A methionine sat among the acidic side chains of one target helix, a greasy spot in a charged surface, with leucines and valines on a helix nearby. The target was a serine/threonine protein kinase from Coriobacteriales, possibly a single domain of it. All structures here were computed, so every effect on binding is a prediction rather than a measurement.

Target sequence: MPSTSIVKLSVPAEARFARAVRMTASNLAVCCDMSVDDVEDVRMAAEEGFVYACATRPATCDIVFGLAPDGMTADFSLGDEDPDEATDPSGEPQPIDLVEVLLGAVCDDFSISEDGRTLHLSKRMDVKNA

Starting minibinder: GRRRRRRRRRRRRRRARRSPEFLRRVPQVRPILKEFYRVMREARANGYDEEEKRRAFARFVERARREYGADFSDPIDALLLKYLYFRMLFDQ

Co-folded model of the target and the binder:
Amino acid sequence: MPSTSIVKLSVPAEARFARAVRMTASNLAVCCDMSVDDVEDVRMAAEEGFVYACATRPATCDIVFGLAPDGMTADFSLGDEDPDEATDPSGEPQPIDLVEVLLGAVCDDFSISEDGRTLHLSKRMDVKNA
Amino acid sequence: GRRRRRRRRRRRRRRARRSPEFLRRVPQVRPILKEFYRVMREARANGYDEEEKRRAFARFVERARREYGADFSDPIDALLLKYLYFRMLFDQ
């Protein structure tokens, strides 16, 4: 039966570790035989996901990558802080709207778990013949 | 706890709801973001100082407008470009 391979990465929630996160994610996307464009999407998604996770100020950023025949997932641990602390009654776009644009541009889906502690990203692999 | 609960509820609501307008916007942003990350890789590889980063970002903005349709009058584009500017300046 096909199985999902799991790769776990734990880094301090600090910007200087972003390279480790994005390079791991892109190398795993290569392991999944993703196209060049999809590998770039995964790299961008991992960096943006890590930036968001760090802004929530967890003690560490624990990342669980899921590698399956039909795609790749990444789950980032989140802290308790809300990066969208400022309230803007004018209706101008807020930083959270930007997260939806950024992650939507590079992921097939993203979500935050019901308890607010996990950011889930997914990228489907095109099963069309290569 | 009430502020924390409101913020957690907002995260859950955002997870569950995407507007059709947002979905149409996504393909327009993708090439802008890819070009930004190309410029970021250049800055990282060459150890750009702050002035070099500002010049590289200005060239990126001009290209984003000219080739990828970025429009500062669009509130989302404006927020995106402002965010990317600070990402470049404070990148370590």
């Amino acid at each position: 039966m096909p199985s999902t391979s799991i790769v776990k990465l734990s880094v301090p929630a600090e910007a200087r570790f972003a390279r480790a996160v994005r390079m791991t994610a892109s190398n795993l996307a290569v392991c999944c035989d993703m196209s060049v464009d999809d590998v770039e999407d995964v790299r961008m998604a991992a960096e943006e996901g890590f930036v968001y996770a760090c802004a929530t100020r967890p003690a560490t950023c624990d990342i669980v990558f899921g590698l399956a025949p039909d795609g790749m997932t990444a789950d980032f641990s989140l802290g308790d802080e809300d990066p969208d602390e400022a309230t803007d009654p004018s209706g101008e776009p807020q930083p959270i709207d930007l997260v939806e644009v950024l992650l939507g541009a590079v992921c097939d889906d993203f979500s935050i778990s019901e308890d607010g502690r996990t950011l889930h990203l997914s990228k489907r692999m095109d099963v069309k013949n290569a | 706890g009430r502020r924390r609960r409101r913020r957690r509820r907002r995260r859950r609501r955002r997870r569950a709801r995407r507007s059709p307008e947002f979905l149409r916007r996504v393909p327009q942003v993708r090439p802008i973001l890819k070009e930004f990350y190309r410029v970021m890789r250049e800055a990282r590889a060459n150890g750009y100082d702050e002035e070099e980063k500002r010049r590289a970002f200005a060239r990126f903005v001009e290209r984003a407008r000219r080739e990828y349709g970025a429009d500062f009058s669009d509130p989302i584009d404006a927020l995106l470009l402002k965010y990317l500017y600070f990402r470049m300046l404070f990148d370590q």

Binder helices 2 and 4 made most of the starting interface, covering the target's M44, L98, V101 and L102 and forming salt bridges to its D41, E47 and E48. Each candidate was compared with the parent sequence, the best design up to then.

For binding to the target, R8Y/Y37K was predicted to be neutral. Binder position 8, in helix 1, lost its salt bridge to target D80. In helix 2, Y37 had lain against target M44 and E47 and hydrogen-bonded to E48; the lysine instead paired with target D37 and D41. New salt bridges may have offset the losses, and the parent stayed.

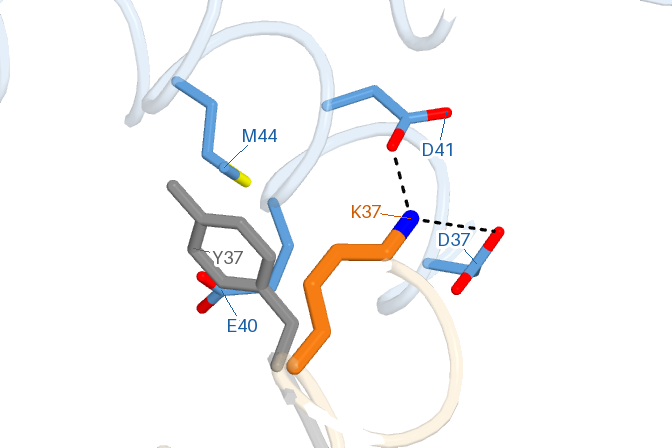
Y37K near target D37, E40, D41 and M44, with the old binder overlaid on the new pose, the old side chain gray, the new one orange and target residues blue. Throughout, dashed lines are the polar contacts of just the one model drawn; the description keeps to bonds found in a majority of the models.

The I76F/F86R candidate was weighed against the parent, and its predicted binding was judged far better. In binder helix 4, I76 had only grazed target P93, whereas the phenylalanine rested against target L98 and V101 as the binder resettled. Position 86 had no consistent contact before or after. Better coverage of the hydrophobic patch was the likely explanation, although neither mutation was tested alone. Both were carried forward.

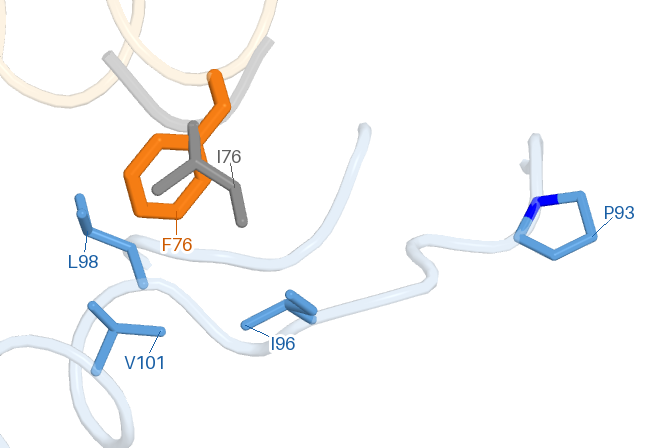
I76F with target P93, I96, L98 and V101.

With R8Q, the modelled complex formed about as readily as before. Binder R8 by now scarcely reached target D80, and the glutamine found no lasting partner, so there was probably little to lose. The mutation was not kept.

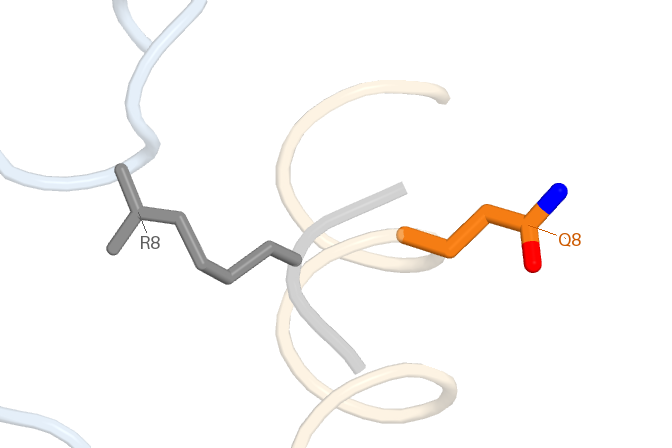
R8Q, old binder overlaid on the new pose, with no target residue close enough to draw.

What R44Y/F76P produced was much weaker predicted binding. Binder R44, in helix 2, had formed a salt bridge with target E47, despite lying against the like-charged target R22. Neither the tyrosine nor the proline held a target contact, so the ring covering target L98 and V101 was gone too. Proline can also distort a helix. Either mutation could have been responsible, and both were dropped.

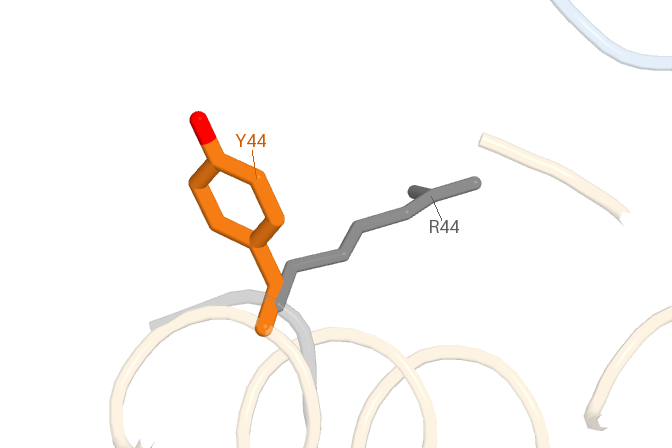
R44Y, old binder overlaid on the new pose, with no target residue in drawing range.

Looked at L33I next. Predicted call: essentially no effect on binding. In binder helix 2, the isoleucine kept the leucine's contacts with target L102 and V106 but lost M44. A similar hydrophobic side chain apparently served as well, and the parent was retained.

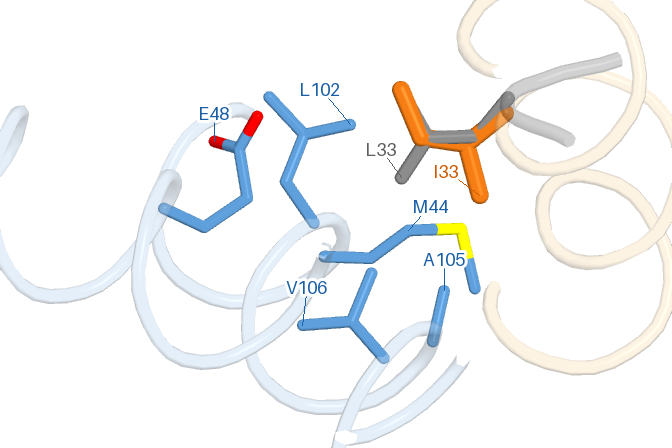
L33I among target M44, E48, L102, A105 and V106.

Regarding the target, R18W/R25V was a far worse predicted binder than the parent. R18, in a binder loop, had made a salt bridge to D109 on a target strand, which tryptophan could not replace. In helix 2, V25 kept the arginine's contact with target V101 and added I96. The lost charge pair seemed the likelier cause, though it was not isolated. Neither mutation was kept.

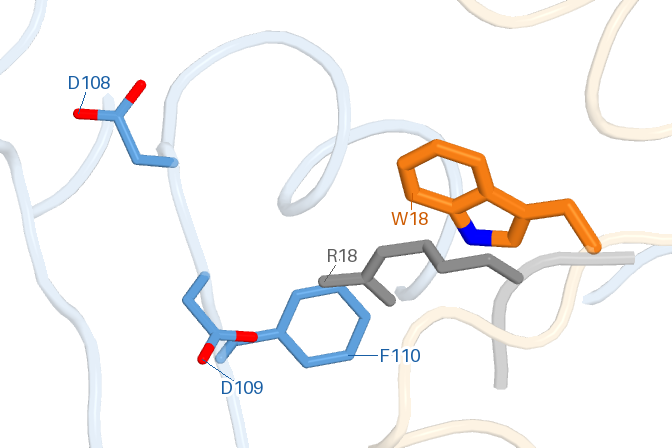
R18W beside target D108, D109 and F110.

R12M came out neutral for predicted binding. Binder R12, in helix 1, had brushed target E114 and D115, while the methionine settled against target E100, F110 and I112. Binder L33 meanwhile lost target M44, which may have cancelled any gain. The parent stood.

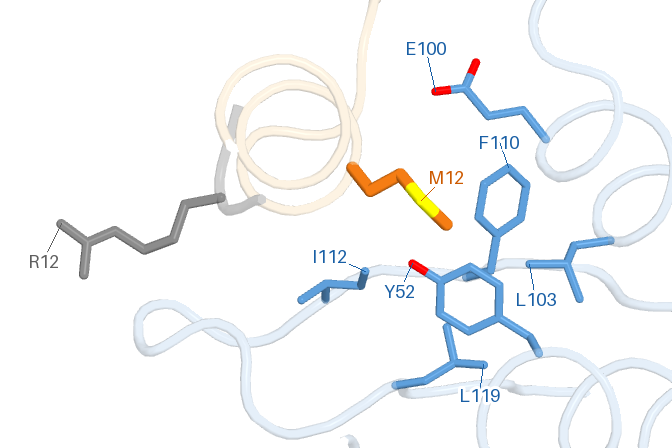
R12M near target E100, F110 and I112, with the old binder overlaid on the new pose.

The R87H candidate's computed binding was judged equivalent to the parent's. The arginine in binder helix 4 had formed salt bridges with target E47 and E48 and touched V51; the shorter, mostly uncharged histidine met target M44 instead. Those salt bridges thus looked replaceable, perhaps because the binder repositioned and found other contacts. R87 stayed.

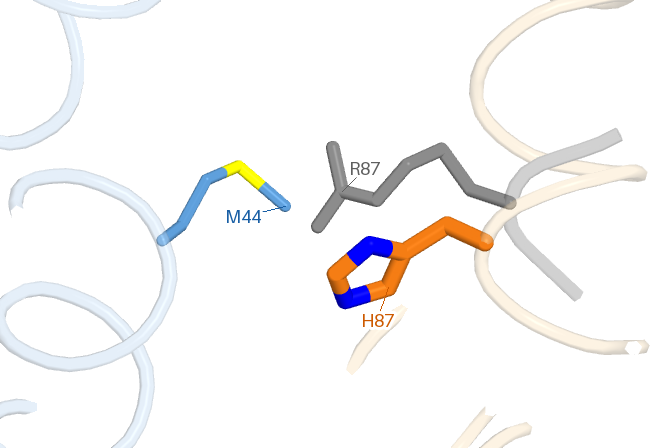
R87H and target M44, with the old binder overlaid on the new pose.

After F76D/Y83F, the complex was expected to form far less readily. Binder D76 lost the phenylalanine's contacts with target L98 and V101, and binder R25 and V26 also slipped off V101. F83, in helix 4, kept the tyrosine's contacts with target L98 and L102 and added P95. This suggested that the trouble was a charge replacing the ring beside a hydrophobic patch. The pair was discarded.

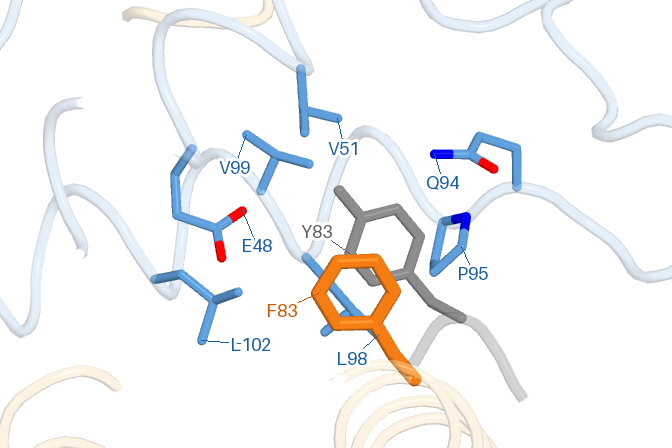
Y83F with target E48, P95, L98 and L102.

R18M/Y37M produced weaker predicted binding. Binder M18 could not maintain the salt bridge to target D109. Binder M37 touched target E40 and M44, but gave up the tyrosine's contact with target E47 and its hydrogen bond to E48. Both candidates lacking R18 had now declined, hinting that its charge mattered, though each carried a second mutation. The parent was unchanged.

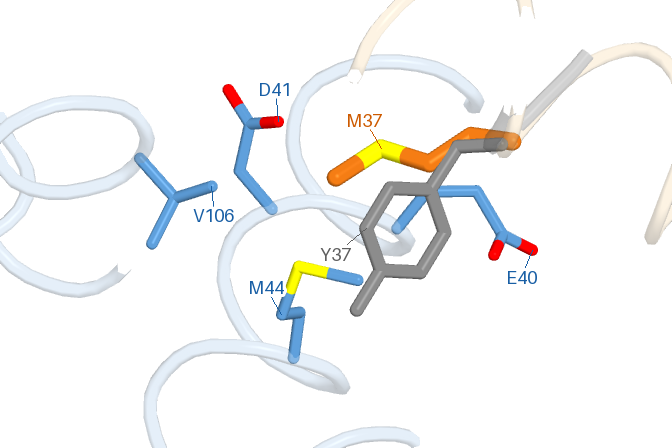
Y37M near target E40, D41, M44 and V106, with the old binder overlaid on the new pose.

Tried L80D. Predicted call: greatly reduced binding. The leucine in binder helix 4 had leaned on target L98; with aspartate there, the binder could not be placed reliably, so no new contacts could be read. Burying a carboxylate against leucine would cost it its water without offering a partner, a plausible cause. L80 stayed.

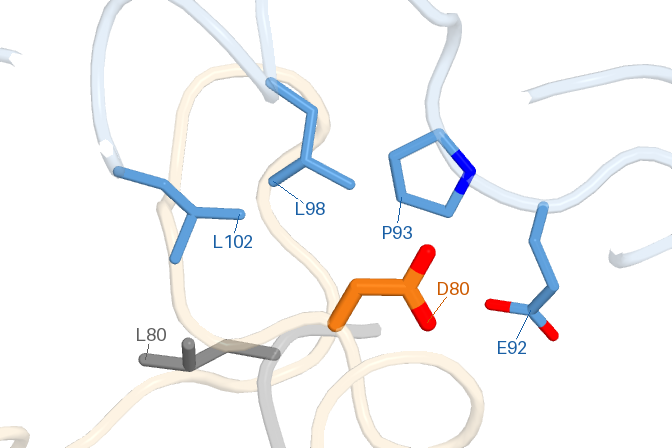
L80D with target E92, P93, L98 and L102.

Y83H was a better predicted binder than the parent. The tyrosine in binder helix 4 had touched target L98 and L102, while the histidine touched only L98. Binder L33 traded target M44 for E48, and binder K34 and R87 lost salt bridges to target D41 and E47, respectively. A smaller ring may have let the helices seat more comfortably, but the contacts did not explain the gain. This became the parent sequence.

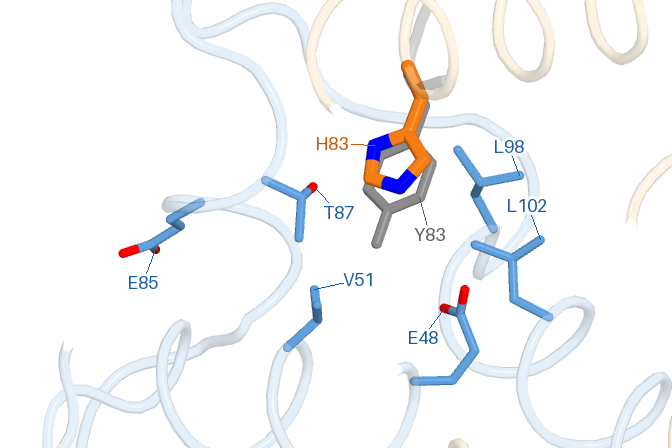
Y83H among target E48, V51, L98 and L102.

For predicted binding, F22Y was neutral. In binder helix 2, the ring stayed against target E100 and V101 and exchanged F110 for I96. This spot seemed to accept either aromatic side chain, and F22 was retained.

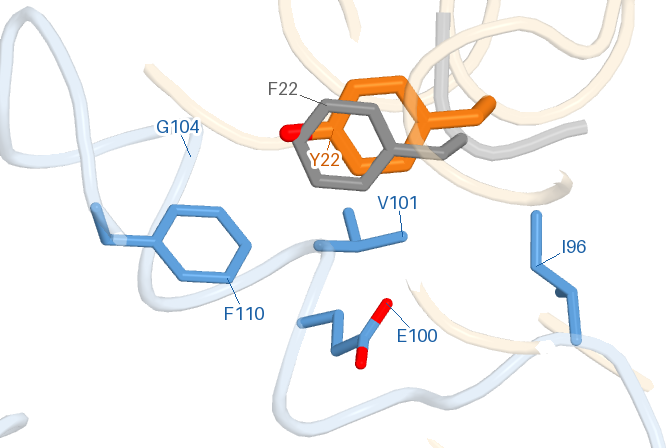
F22Y with target I96, E100, V101 and F110.

Set against the parent, R6P/R65A was judged equivalent in computed binding. These positions, in binder helices 1 and 3, had no persistent target contact before or after, which probably explained the indifference. Neither mutation was adopted.

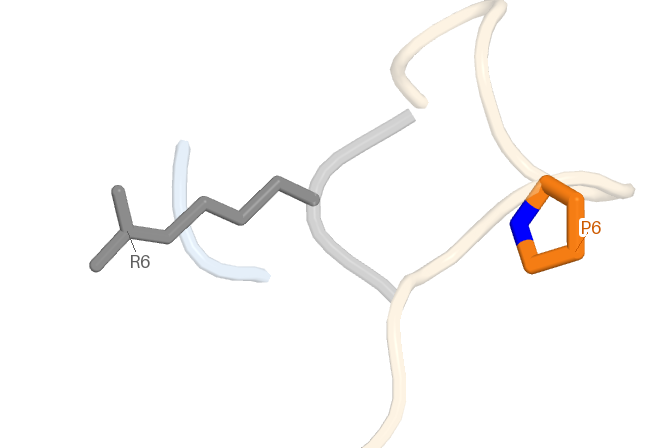
R6P, old binder overlaid on the new pose, with no target residue near enough to show.

With L79V, the complex was predicted to form about as readily. The leucine in binder helix 4 had rested on target L98, and the shorter valine only skimmed P95 and L98. Binder R18 gained a hydrogen bond to the backbone of target F110, and binder K34 regained target D41, possibly compensating. The parent remained.

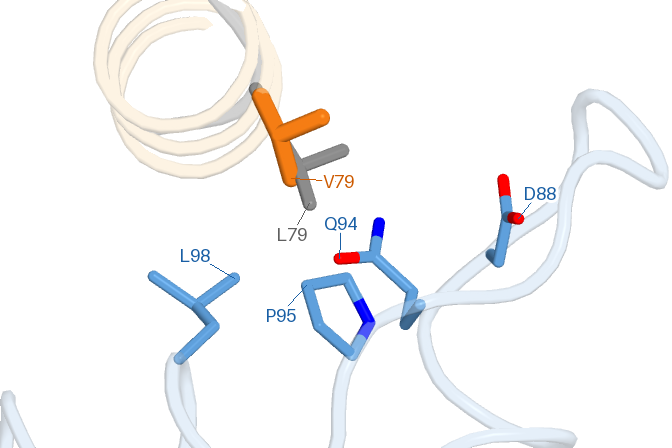
L79V near target Q94, P95 and L98.

What E21L/F22Y produced was weaker modelled binding. In binder helix 2, E21 had lain against target I96, whereas the leucine met the acidic target D97, a poor partner for a hydrocarbon. Binder Y22 kept the phenylalanine's contacts and added target G104. Since F22Y alone had been neutral, E21L or the combination was implicated. Both were dropped.

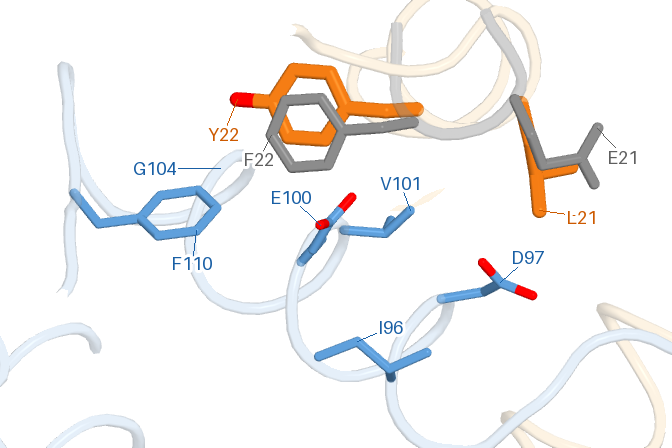
E21L/F22Y with target I96, D97, E100, V101 and F110.

Looked at L80M. Predicted call: little change in binding. Methionine preserved the binder leucine's contact with target L98 and also reached L102. Taken with the aspartate result, this suggested that the position needed hydrophobic character more than an exact shape. L80 was kept.

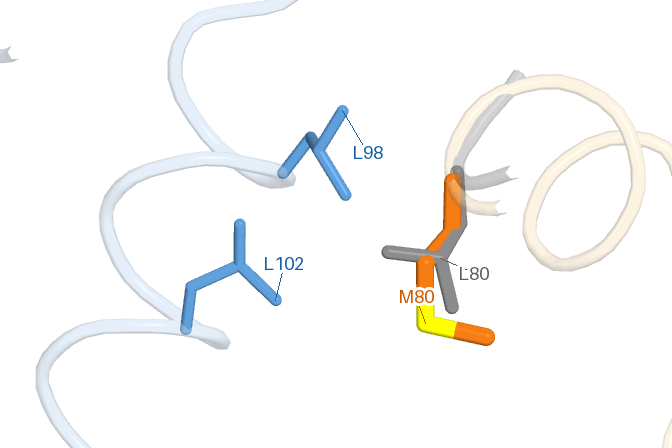
L80M against target L98 and L102.

Y68H was about as good a predicted binder as the parent. Neither ring at this position in binder helix 3 engaged the target consistently, so the interface presumably had little to register. The mutation was not carried forward.

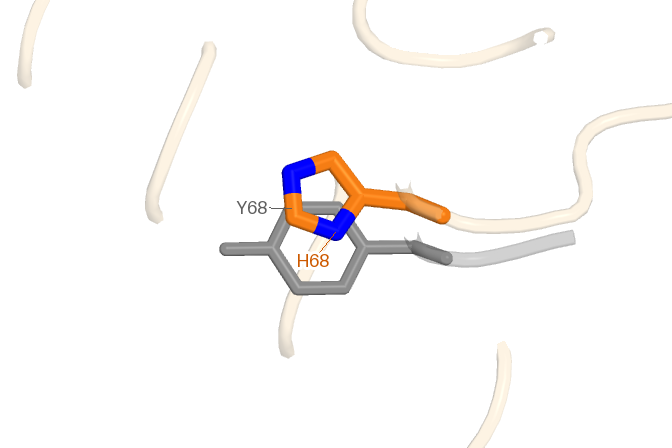
Y68H, with no target residue close enough to draw.

The best design overall carried I76F/Y83H/F86R. Its predicted binding was far better than the start's, and its interface was modelled with confidence.

Final sequence: GRRRRRRRRRRRRRRARRSPEFLRRVPQVRPILKEFYRVMREARANGYDEEEKRRAFARFVERARREYGADFSDPFDALLLKHLYRRMLFDQ

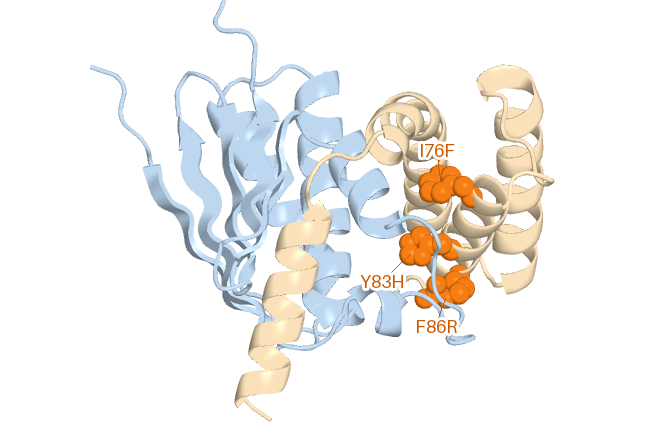
The whole final complex, target pale blue and binder pale orange, with side chains that differ from the start as orange spheres.

The predictions favored hydrophobic cover over the target's I96, L98, V101 and L102. On the binder, that meant phenylalanine at 76, leucine or methionine at 80, an aromatic ring at 22 and leucine or isoleucine at 33, supported by V26 and V29. Histidine was preferred to tyrosine at 83.

Around that core, the models favored keeping binder R18 opposite target D109 and, less certainly, E21 beside target I96. Binder R30, Y37, R44 and R87 met the target's acidic helix at D41, E47 and E48, although 37 and 87 tolerated some replacements. Binder R86 ended up hydrogen-bonded to the backbone of target T87. Changes in helices 1 and 3 made little predicted difference.

The clearest thing to avoid was aspartate at binder position 80. Proline or aspartate at 76, and hydrophobic replacements for R18 or E21, also appeared in candidates with poorer predicted binding, though always alongside another mutation.